The toxin surface covered by this antibody joins charged helix faces to a greasy strand edge. One helix offers Asp18, Lys22 and Leu25, and another Glu42, Met45 and His52. Strand residues Ile32, Ile33, Leu99 and Ile104 supply nonpolar ground, and loops bring in Asp26, Asn29, Trp34, Arg100, Ala101 and Arg102. The target is a toxin from Syntrophomonadaceae, and the sequence used may be one domain of it. The structures and the binding effects alike were calculated, not measured.

Target sequence: MADGEVRPRSEVISYLQDIHAKLMLDKINNLIIWPRADRKNERCMEELGLRHNDVADILQSLDEKHYHETVPDFDFPGERLWVFLYQYYEHVLYIKIKLRARVICVSFHGNEYED

Starting antibody, heavy and light variable domains: VH: EVQLVQSGAEVKKPGASVKVSCKASGYTFTYGNMYWVRQAPGQGLEWIGEIDPKHGYTNFNEKFKSRATLTVDTSTSTAYLELSSLRSEDTAVYYCARGGLFEYWGQGTLVTVSS VL: DIQMTQSPSSLSASVGDRVTITCKASQNVYAALAWFQQKPGKAPKGLIYSADELQSGVPSRFSGSGSGTDFTLTISSLQPEDFATYYCQQFYSIETTFGQGTKVEIK

This is the structural model for those sequences.
Amino acid sequence: MADGEVRPRSEVISYLQDIHAKLMLDKINNLIIWPRADRKNERCMEELGLRHNDVADILQSLDEKHYHETVPDFDFPGERLWVFLYQYYEHVLYIKIKLRARVICVSFHGNEYED
Amino acid sequence: EVQLVQSGAEVKKPGASVKVSCKASGYTFTYGNMYWVRQAPGQGLEWIGEIDPKHGYTNFNEKFKSRATLTVDTSTSTAYLELSSLRSEDTAVYYCARGGLFEYWGQGTLVTVSS
Amino acid sequence: DIQMTQSPSSLSASVGDRVTITCKASQNVYAALAWFQQKPGKAPKGLIYSADELQSGVPSRFSGSGSGTDFTLTISSLQPEDFATYYCQQFYSIETTFGQGTKVEIK
């Protein structure tokens, strides 16, 4: 079971500012939507009719009120993933991102699905 | 206006190193990733890697990872590519580019490796 | 890494011709593909992103299509300023890669 923690509000705001700056410059080249083996991200995008730049626009809409927790990246020890919950029409999207030169969206799917 | 101005042409012998500079102006240097791309004479484009100037994160084309070093000096808004253990096949024009859909590229730096 | 293969490597065409260039990925890149134009002695210029979205300021005679592994750049009516080399690039993986290029020459 992942052991998430909640980071200070000022740290979340600063982190989101960095994410937003990357996407303001280039919504396409600075965003990688992670190709999960289970295809959850792609399936969510297909079901909701979202393209790459729509995901970028949603990430640009995140603020500290959407923040849920920060978790370790078990696939890349020493790295952290920042989790947000975002209302999109009748759906609550589970969004998990990290910054590594580019913005990497590791999770983008309905919150009802296990990550 | 965004400008990327690169250092002048270099002639090197096999086994040497080269360091190409790229001075940025017209935008906040720490907000944009710097990409490095090369083009051998008569050949196509080859991505070398990128650096996030604010955080220092780098990503590399695996082909170059052992020989390439990407650095920045934020006080001078300058990015650097250093390529070591040069071979004749490293002869190319080296470009810096700000990552993005906007076409902000340096003028190119010809590096010639010959005995 | 993901290899991008363009076809043809070169072509000759006349002003007004419809030109079609293809790009094939070694694995599924979904729609994470861009097209670039490069004129001799110049740095590349972006044309198409997300496989089929026209970059701002690019003439509407350019269009992109495809998804998955097979992509197409089309110039509906070739103009004199369109004689250049065209590259595709995948952005699906961190290790982004270019196709080898397609040179479009005046006939």

Residues are numbered sequentially along each chain as shown, not by an antibody scheme. In the starting model, the heavy chain met the charged helix and the loop around Ala101, while the light chain lay mainly against the strands and Asn29. Each step below altered the parent sequence, meaning the best design up to that point.

## Step 1: heavy Tyr31Phe and heavy Asn33Phe

Both substitutions fell in the first heavy-chain loop. Tyr31 only grazed the toxin's Ala21 and Leu25. Asn33 did more: its side chain hydrogen-bonded to Lys22 and to the backbone of Ala101, and it packed against Ala101. Introduced into this binder, the pair was predicted to be a large setback for binding, and the parent sequence was kept. The variant could not be placed reliably on the toxin. A likely reason is that phenylalanine, having no polar group on its side chain, could not replace the hydrogen bonds of Asn33.

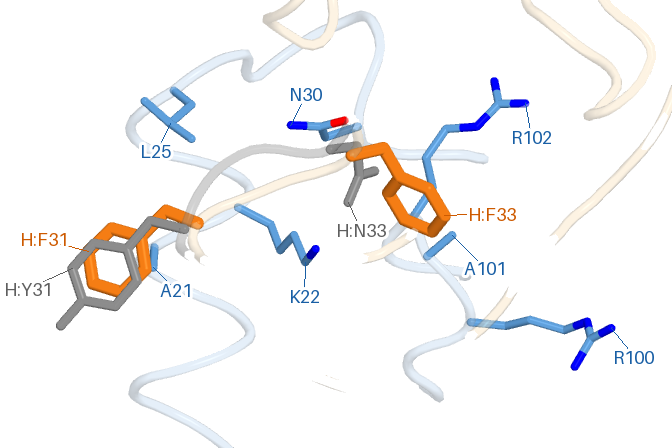
Heavy Tyr31Phe and Asn33Phe laid onto the earlier design's pose, with the old side chains gray, the new ones orange and toxin residues Lys22, Leu25 and Ala101 among those in blue. Each close-up shows one of several predicted models, with close polar atoms joined by dashes; the description keeps to bonds found in a majority of the models.

## Step 2: heavy Gly100Ala and light Tyr92Lys

Gly100, in the third heavy-chain loop, lightly touched toxin residues Leu25, Asp26 and Asn29. Light Tyr92, in the third light-chain loop, packed against Pro35. The Gly100Ala and Tyr92Lys variant showed much poorer predicted binding, so neither substitution was carried forward. No dependable placement emerged for it. Lysine's charge probably suited the nonpolar Pro35 less well than tyrosine's ring did, though the share owed to Gly100Ala is unknown.

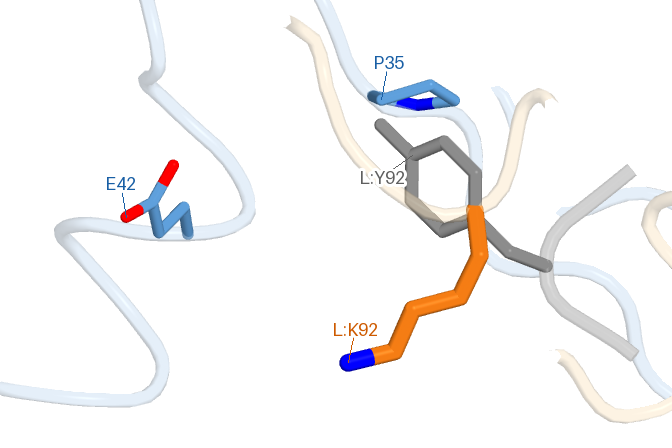
Close-up of light Tyr92Lys with toxin residues Pro35 and Glu42.

## Step 3: light Ser50Asn and light Phe91Leu

Ser50, in the second light-chain loop, made slight contact with the toxin's Ile28. Phe91, in the third, packed on Asn29. Next to the parent sequence, the double variant was predicted to bind the target about equally well, and the parent sequence stayed in place. Asn50 now packed on Ile28, while Leu91 still packed on Asn29 and its backbone formed a hydrogen bond with Arg102. Leucine, though smaller and not aromatic, was apparently large enough to keep the Asn29 contact.

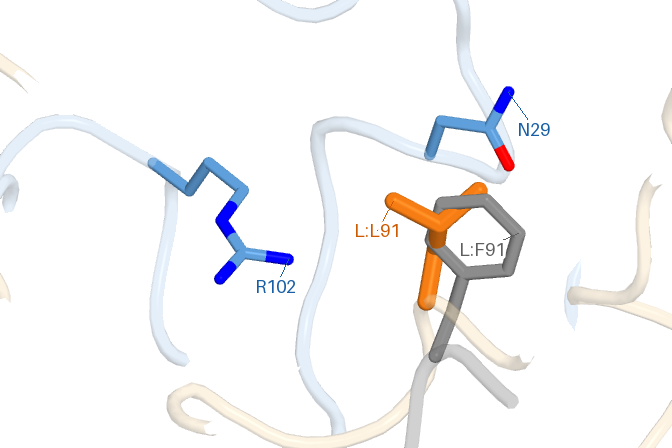
Close-up of light Phe91Leu with toxin residues Asn29 and Arg102.

## Step 4: light Tyr49Trp and light Tyr92Phe

Tyr49, a framework residue, had no lasting contact with the toxin, whereas Tyr92 packed on Pro35. Applied to this binder, the two substitutions were predicted to be detrimental to binding the target, and both were dropped. Trp49 still made no steady contact. Phe92 packed on both Ile33 and Pro35, one partner more than before, so the modelled contacts do not explain the loss.

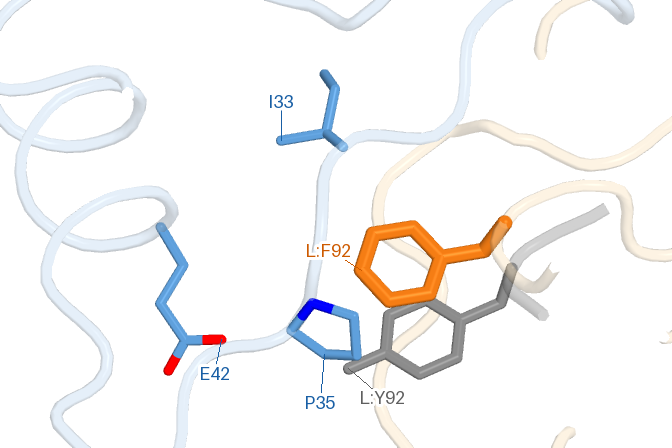
Close-up of light Tyr92Phe with toxin residues Ile33, Pro35 and Glu42.

## Step 5: heavy Glu50Asp and heavy Asp52Trp

These neighbors in the second heavy-chain loop both carried negative charge. Glu50 formed a salt bridge with the toxin's Arg102 and packed on Ala101 and Arg102. Asp52 formed a salt bridge with Lys22 and packed on Ala101. The complex bearing both substitutions was likely much looser than with the parent sequence, which was retained. The model gave no trustworthy arrangement of the new side chains. Tryptophan carries no charge to pair with Lys22, which may account for part of the loss.

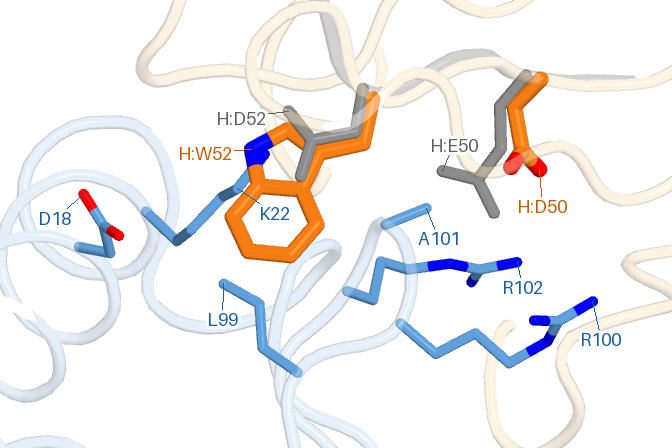
Heavy Glu50Asp and Asp52Trp laid onto the earlier design's pose, with toxin residues including Lys22, Ala101 and Arg102.

## Step 6: light Tyr30Arg and light Glu53Tyr

Tyr30, in the first light-chain loop, lightly touched the toxin's Glu42. Glu53, in the second, had no steady partner. Introduced into this binder, the pair was predicted to be a large setback for binding, and the parent sequence went on unchanged. An arginine near Glu42 might look attractive on charge alone, yet no reliable pose was obtained. The few contacts of the original residues do not explain so large an effect.

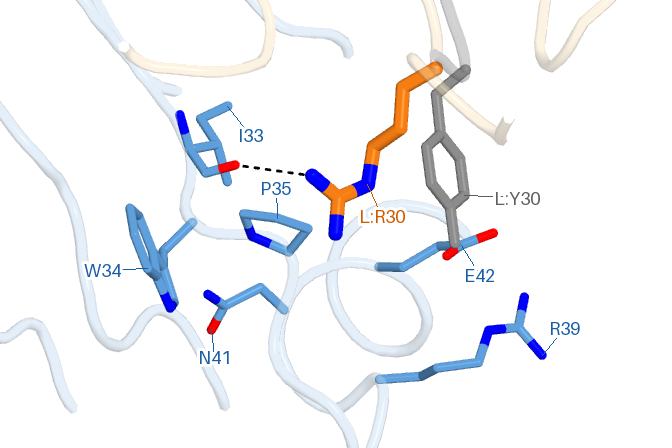
Close-up of light Tyr30Arg with toxin residues including Ile33, Pro35 and Glu42.

## Step 7: heavy Tyr35Leu, heavy Tyr57Ser and light Tyr92Ile

Three tyrosines were replaced together. Heavy Tyr35 brushed the toxin's Asn29, Asn30 and Arg102; heavy Tyr57 packed across Leu99, Arg100 and Ala101; light Tyr92 packed on Pro35. The triple variant showed much poorer predicted binding, and none of its substitutions was kept. Its position on the toxin was left uncertain. Serine is probably too small to cover the patch that Tyr57 had occupied, but the three effects cannot be separated.

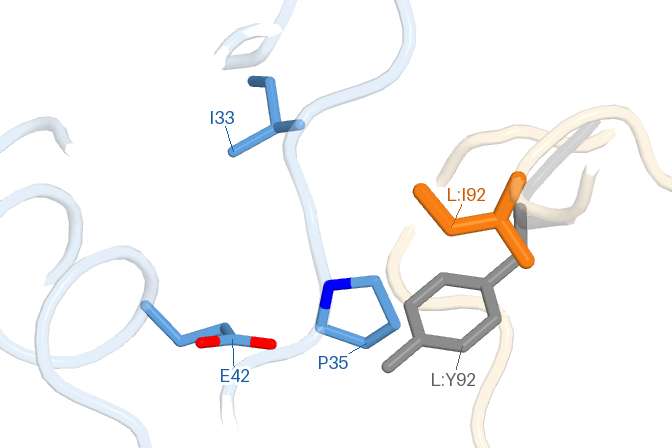
Light Tyr92Ile laid onto the earlier design's pose, with toxin residues Ile33, Pro35 and Glu42.

## Step 8: heavy Asn59Trp and light Tyr30Asn

Heavy Asn59, at the edge of the second loop, used its side chain to hydrogen-bond to the backbone of the toxin's Arg100. Light Tyr30 made only slight contact with Glu42. Next to the parent sequence, this variant was predicted to bind the target much worse, and the parent sequence remained. Once more, no convincing pose was found. The far bulkier tryptophan likely could not fill the role of the compact, polar Asn59.

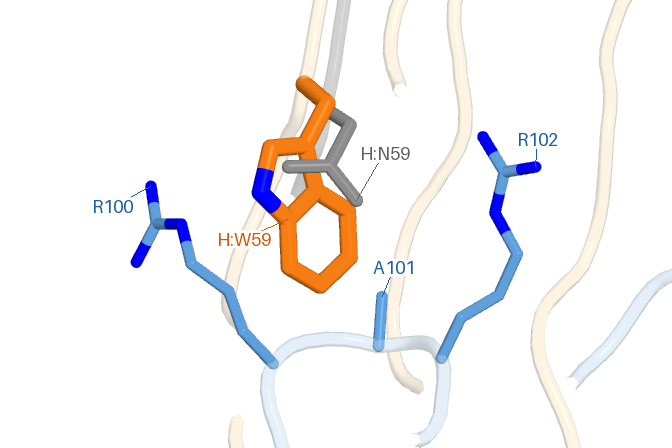
Heavy Asn59Trp laid onto the earlier design's pose, with toxin residues Arg100, Ala101 and Arg102.

## Step 9: heavy Tyr31Gly and light Ala31Gln

Heavy Tyr31 touched the toxin's Ala21 and Leu25 only lightly, and light Ala31 had no steady contact. Applied to this binder, the pair was predicted to be beneficial for binding the target, and both substitutions entered the parent sequence. Gly31 retained a slight touch on Leu25. Gln31 reached Ile28, Asn29 and His52, also lightly. The longer, polar glutamine may have helped by reaching a surface that alanine had missed, although the two changes were never tested apart.

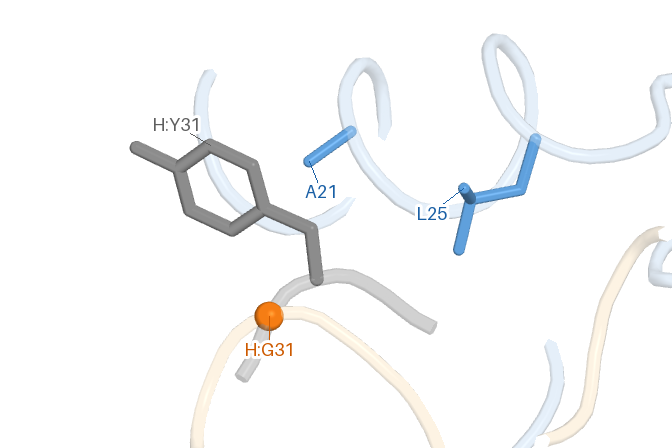
Close-up of heavy Tyr31Gly with toxin residues Ala21 and Leu25.

## Step 10: heavy Tyr57Phe and light Thr96Met

In the updated parent sequence, heavy Tyr57 packed on the toxin's Leu99 and Arg100, while light Thr96 lightly touched Arg102. The complex bearing Tyr57Phe and Thr96Met was likely much looser than with the parent sequence, so both were set aside. Locally, contact had grown: Phe57 packed on Leu99, Arg100 and Ala101, and Met96 packed on Arg102. The whole pose had shifted, however, and these local contacts do not explain the loss.

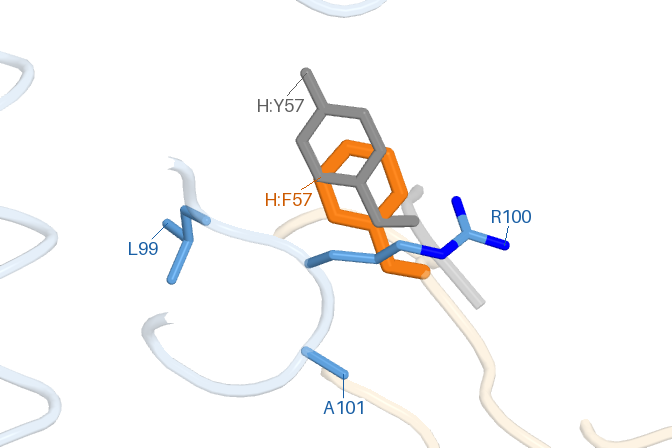
Close-up of heavy Tyr57Phe with toxin residues Leu99, Arg100 and Ala101.

## Step 11: light Phe91Trp and light Ile94Tyr

Both positions lay in the third light-chain loop. Phe91 packed on the toxin's Asn29, and Ile94 packed on Ile32, Trp34 and Ile104. The backbones of both residues hydrogen-bonded to Arg102. Introduced into this binder, the pair was predicted to be a large setback for binding, and it was not adopted. The new side chains had no dependable placement. Both replacements were larger, and this close-packed region may have lacked room for them.

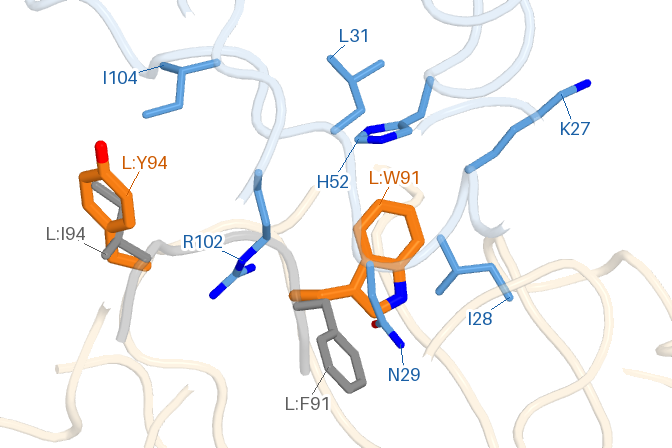
Close-up of light Phe91Trp and Ile94Tyr with toxin residues including Asn29, Arg102 and Ile104.

## Step 12: heavy Asn33Asp, heavy Tyr57Phe and light Tyr92Gln

Heavy Asn33 hydrogen-bonded to the toxin's Lys22 and to the backbone of Ala101, and packed on Ala101. Heavy Tyr57 packed on Leu99 and Arg100. The side chain of light Tyr92 hydrogen-bonded to the backbone of Ile33. The triple variant showed better predicted binding and became the parent sequence. Asp33 formed a salt bridge with Lys22 and still packed on Ala101. Phe57 packed on Leu99, Arg100 and Ala101. Gln92 kept the hydrogen bond to Ile33 and packed on Ile32 and Ile33, while light Tyr30 gained packing on His52. Pairing a negative charge with Lys22 probably helped, but the gain belongs to the three together.

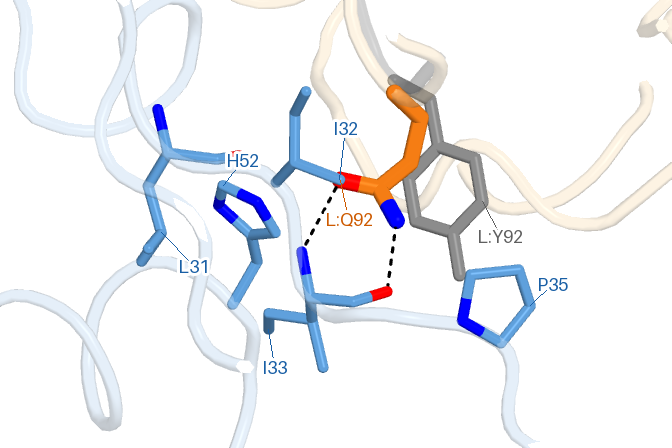
Close-up of light Tyr92Gln with toxin residues including Ile32, Ile33 and His52.

## Step 13: heavy Leu101Lys and light Phe91Leu

Heavy Leu101, in the third loop, packed on the toxin's Asp26. Light Phe91 packed on Asn29, with its backbone hydrogen-bonded to Arg102. Next to the parent sequence, the double variant was predicted to bind the target better, and both substitutions were carried forward. Lys101 still packed on Asp26, and Leu91 reproduced the contacts of Phe91. Lysine's positive charge probably suited the acidic Asp26 better than leucine did, though no salt bridge was modelled.

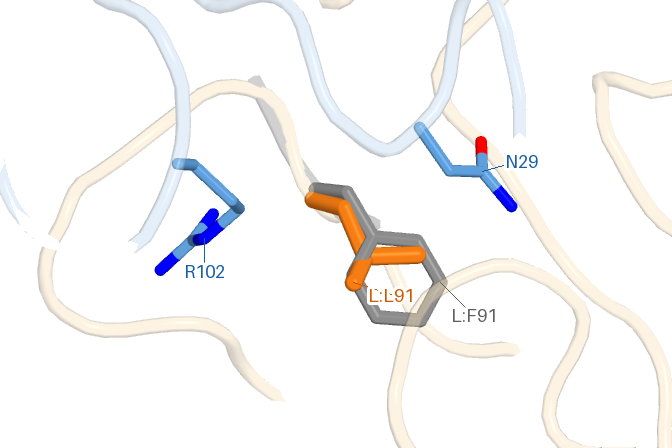
Close-up of light Phe91Leu with toxin residues Asn29 and Arg102.

## Step 14: heavy Asp52Val and light Gln92Met

Heavy Asp52 held its salt bridge with the toxin's Lys22 and packed on Ala101. Light Gln92 packed on Ile32 and Ile33 and hydrogen-bonded to the backbone of Ile33. Applied to this binder, the pair was predicted to be highly detrimental to binding the target, and the parent sequence stood. The variant's pose could not be trusted. Valine is uncharged and methionine a weak stand-in for a polar amide, so both polar links were probably lost.

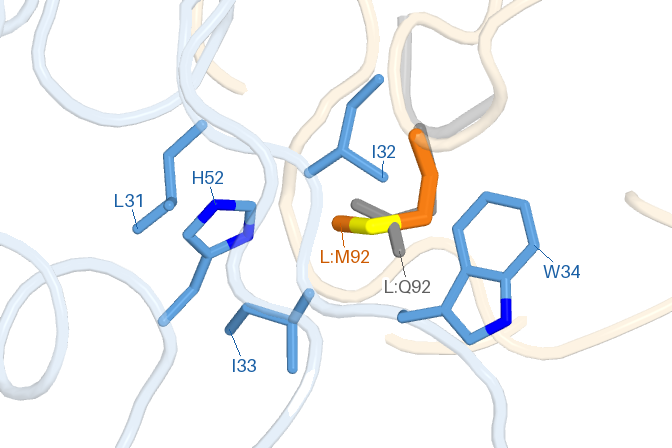
Close-up of light Gln92Met with toxin residues including Ile32, Ile33 and His52.

## Step 15: heavy Phe57Trp and light Ser50Phe

Heavy Phe57 packed on the toxin's Leu99, Arg100 and Ala101. Light Ser50 now hydrogen-bonded to Asp26 and packed on Ile28. The complex bearing both substitutions was likely much looser than with the parent sequence, and neither was retained. Trp57 packed on Leu99 and Ala101 but no longer on Arg100. Phe50 packed on Ile28 alone, and heavy His55 lost its packing on Leu99. Phenylalanine cannot make the hydrogen bond that serine made to Asp26, a likely part of the cost.

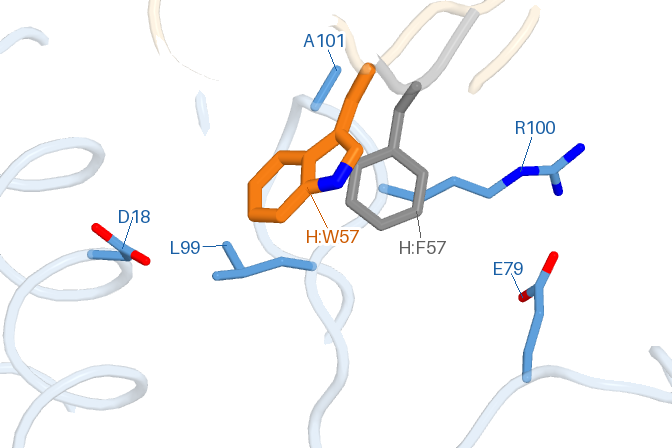
Close-up of heavy Phe57Trp with toxin residues including Leu99, Arg100 and Ala101.

## Step 16: heavy Gly31Ile and light Gln92Arg

Heavy Gly31 barely reached the toxin's Leu25. Light Gln92 packed on Ile32 and Ile33 and hydrogen-bonded to the backbone of Ile33. Introduced into this binder, the pair was predicted to be a setback for binding, and the parent sequence was kept. Ile31 gained nothing beyond the same light touch. Arg92 preserved the hydrogen bond but packed on Pro35 instead of the two isoleucines, and light Tyr30 lost its packing on Ile33. Arginine's charge was probably a poorer match for this nonpolar strand.

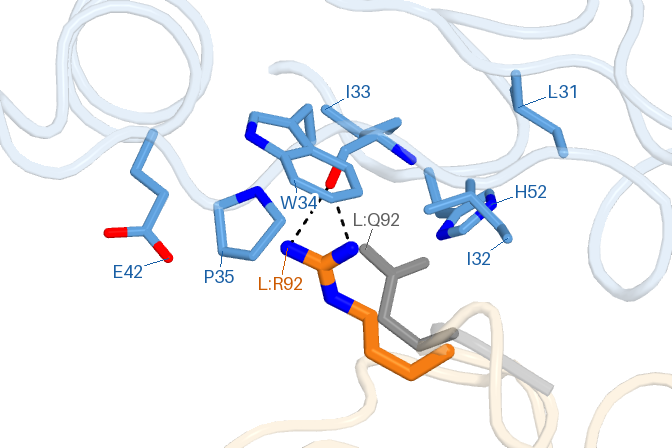
Close-up of light Gln92Arg with toxin residues including Ile32, Ile33 and Pro35.

## Step 17: heavy Asp52Glu, light Asn28Thr and light Leu33Pro

Heavy Asp52 bridged to the toxin's Lys22 and packed on Ala101. Light Asn28 and Leu33 lightly touched Glu42 and Asn29, respectively. The triple variant showed much poorer predicted binding and was not adopted. Glu52 kept both contacts of Asp52, while Thr28 and Pro33 had no steady contact. Light Tyr30 and Gln31 gained some contacts, but heavy His55 lost Leu99, Tyr30 lost His52 and Gln92 lost Ile32. These mixed changes do not clearly explain so large a drop.

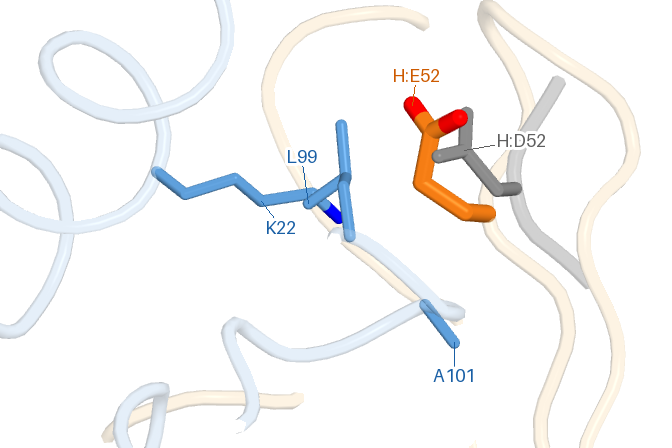
Close-up of heavy Asp52Glu with toxin residues Lys22, Leu99 and Ala101.

## The resulting design

The best design overall was the parent sequence set at step 13. It carried heavy Tyr31Gly, Asn33Asp, Tyr57Phe and Leu101Lys, with light Ala31Gln, Phe91Leu and Tyr92Gln. Its predicted binding was far better than that of the starting antibody, and its modelled interface was confident.

Final antibody, heavy and light variable domains: VH: EVQLVQSGAEVKKPGASVKVSCKASGYTFTGGDMYWVRQAPGQGLEWIGEIDPKHGFTNFNEKFKSRATLTVDTSTSTAYLELSSLRSEDTAVYYCARGGKFEYWGQGTLVTVSS VL: DIQMTQSPSSLSASVGDRVTITCKASQNVYQALAWFQQKPGKAPKGLIYSADELQSGVPSRFSGSGSGTDFTLTISSLQPEDFATYYCQQLQSIETTFGQGTKVEIK

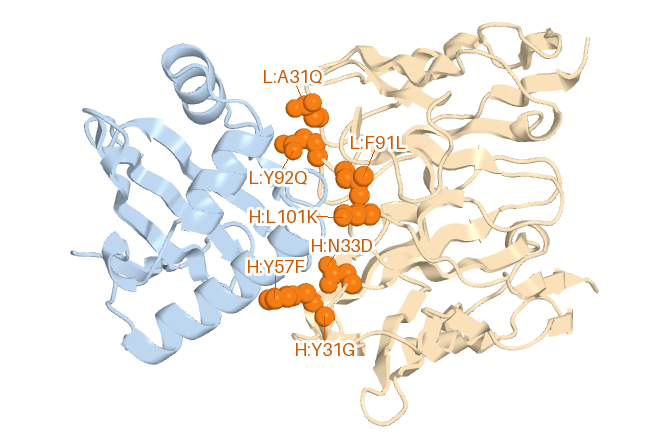
The whole final complex, with the target pale blue, the binder pale orange and the side chains that differ from the start shown as orange spheres.

## What this target wants from a binder

The predictions favor a heavy chain that answers the toxin's charges. Acidic side chains at heavy 33 and 52 both met Lys22, Glu50 met Arg102, and Lys54 met Asp18. At 52, tryptophan, valine and even glutamate all appeared in variants predicted to be much weaker, always alongside other changes, so keeping aspartate is the cautious choice. At 33, a polar or acidic residue is favored over phenylalanine. Lysine at 101 is a reasonable partner for Asp26.

Heavy 57 calls for a flat aromatic side chain over Leu99, Arg100 and Ala101. Phenylalanine served in the best design, though it also appeared in one losing pair; serine and tryptophan appeared only in losing combinations. Heavy 59 favors a compact polar residue such as asparagine, which reaches Arg100.

On the light chain, position 92 favors glutamine, which can both hydrogen-bond to Ile33 and lie against the strand. Lysine, arginine, phenylalanine, isoleucine and methionine all came with predicted losses there, none tested alone. Position 91 accepts a mid-sized nonpolar residue, and Ile94 is best left in its nonpolar pocket; larger aromatics at these two sites failed together. A small polar residue at 50 can reach Asp26, whereas phenylalanine cannot make that hydrogen bond.

The main things to avoid are removing a charge that already has a partner, and forcing bulk into sites that are already well packed. Because most substitutions were tested in company, these remain computed preferences, to be tried singly and then measured.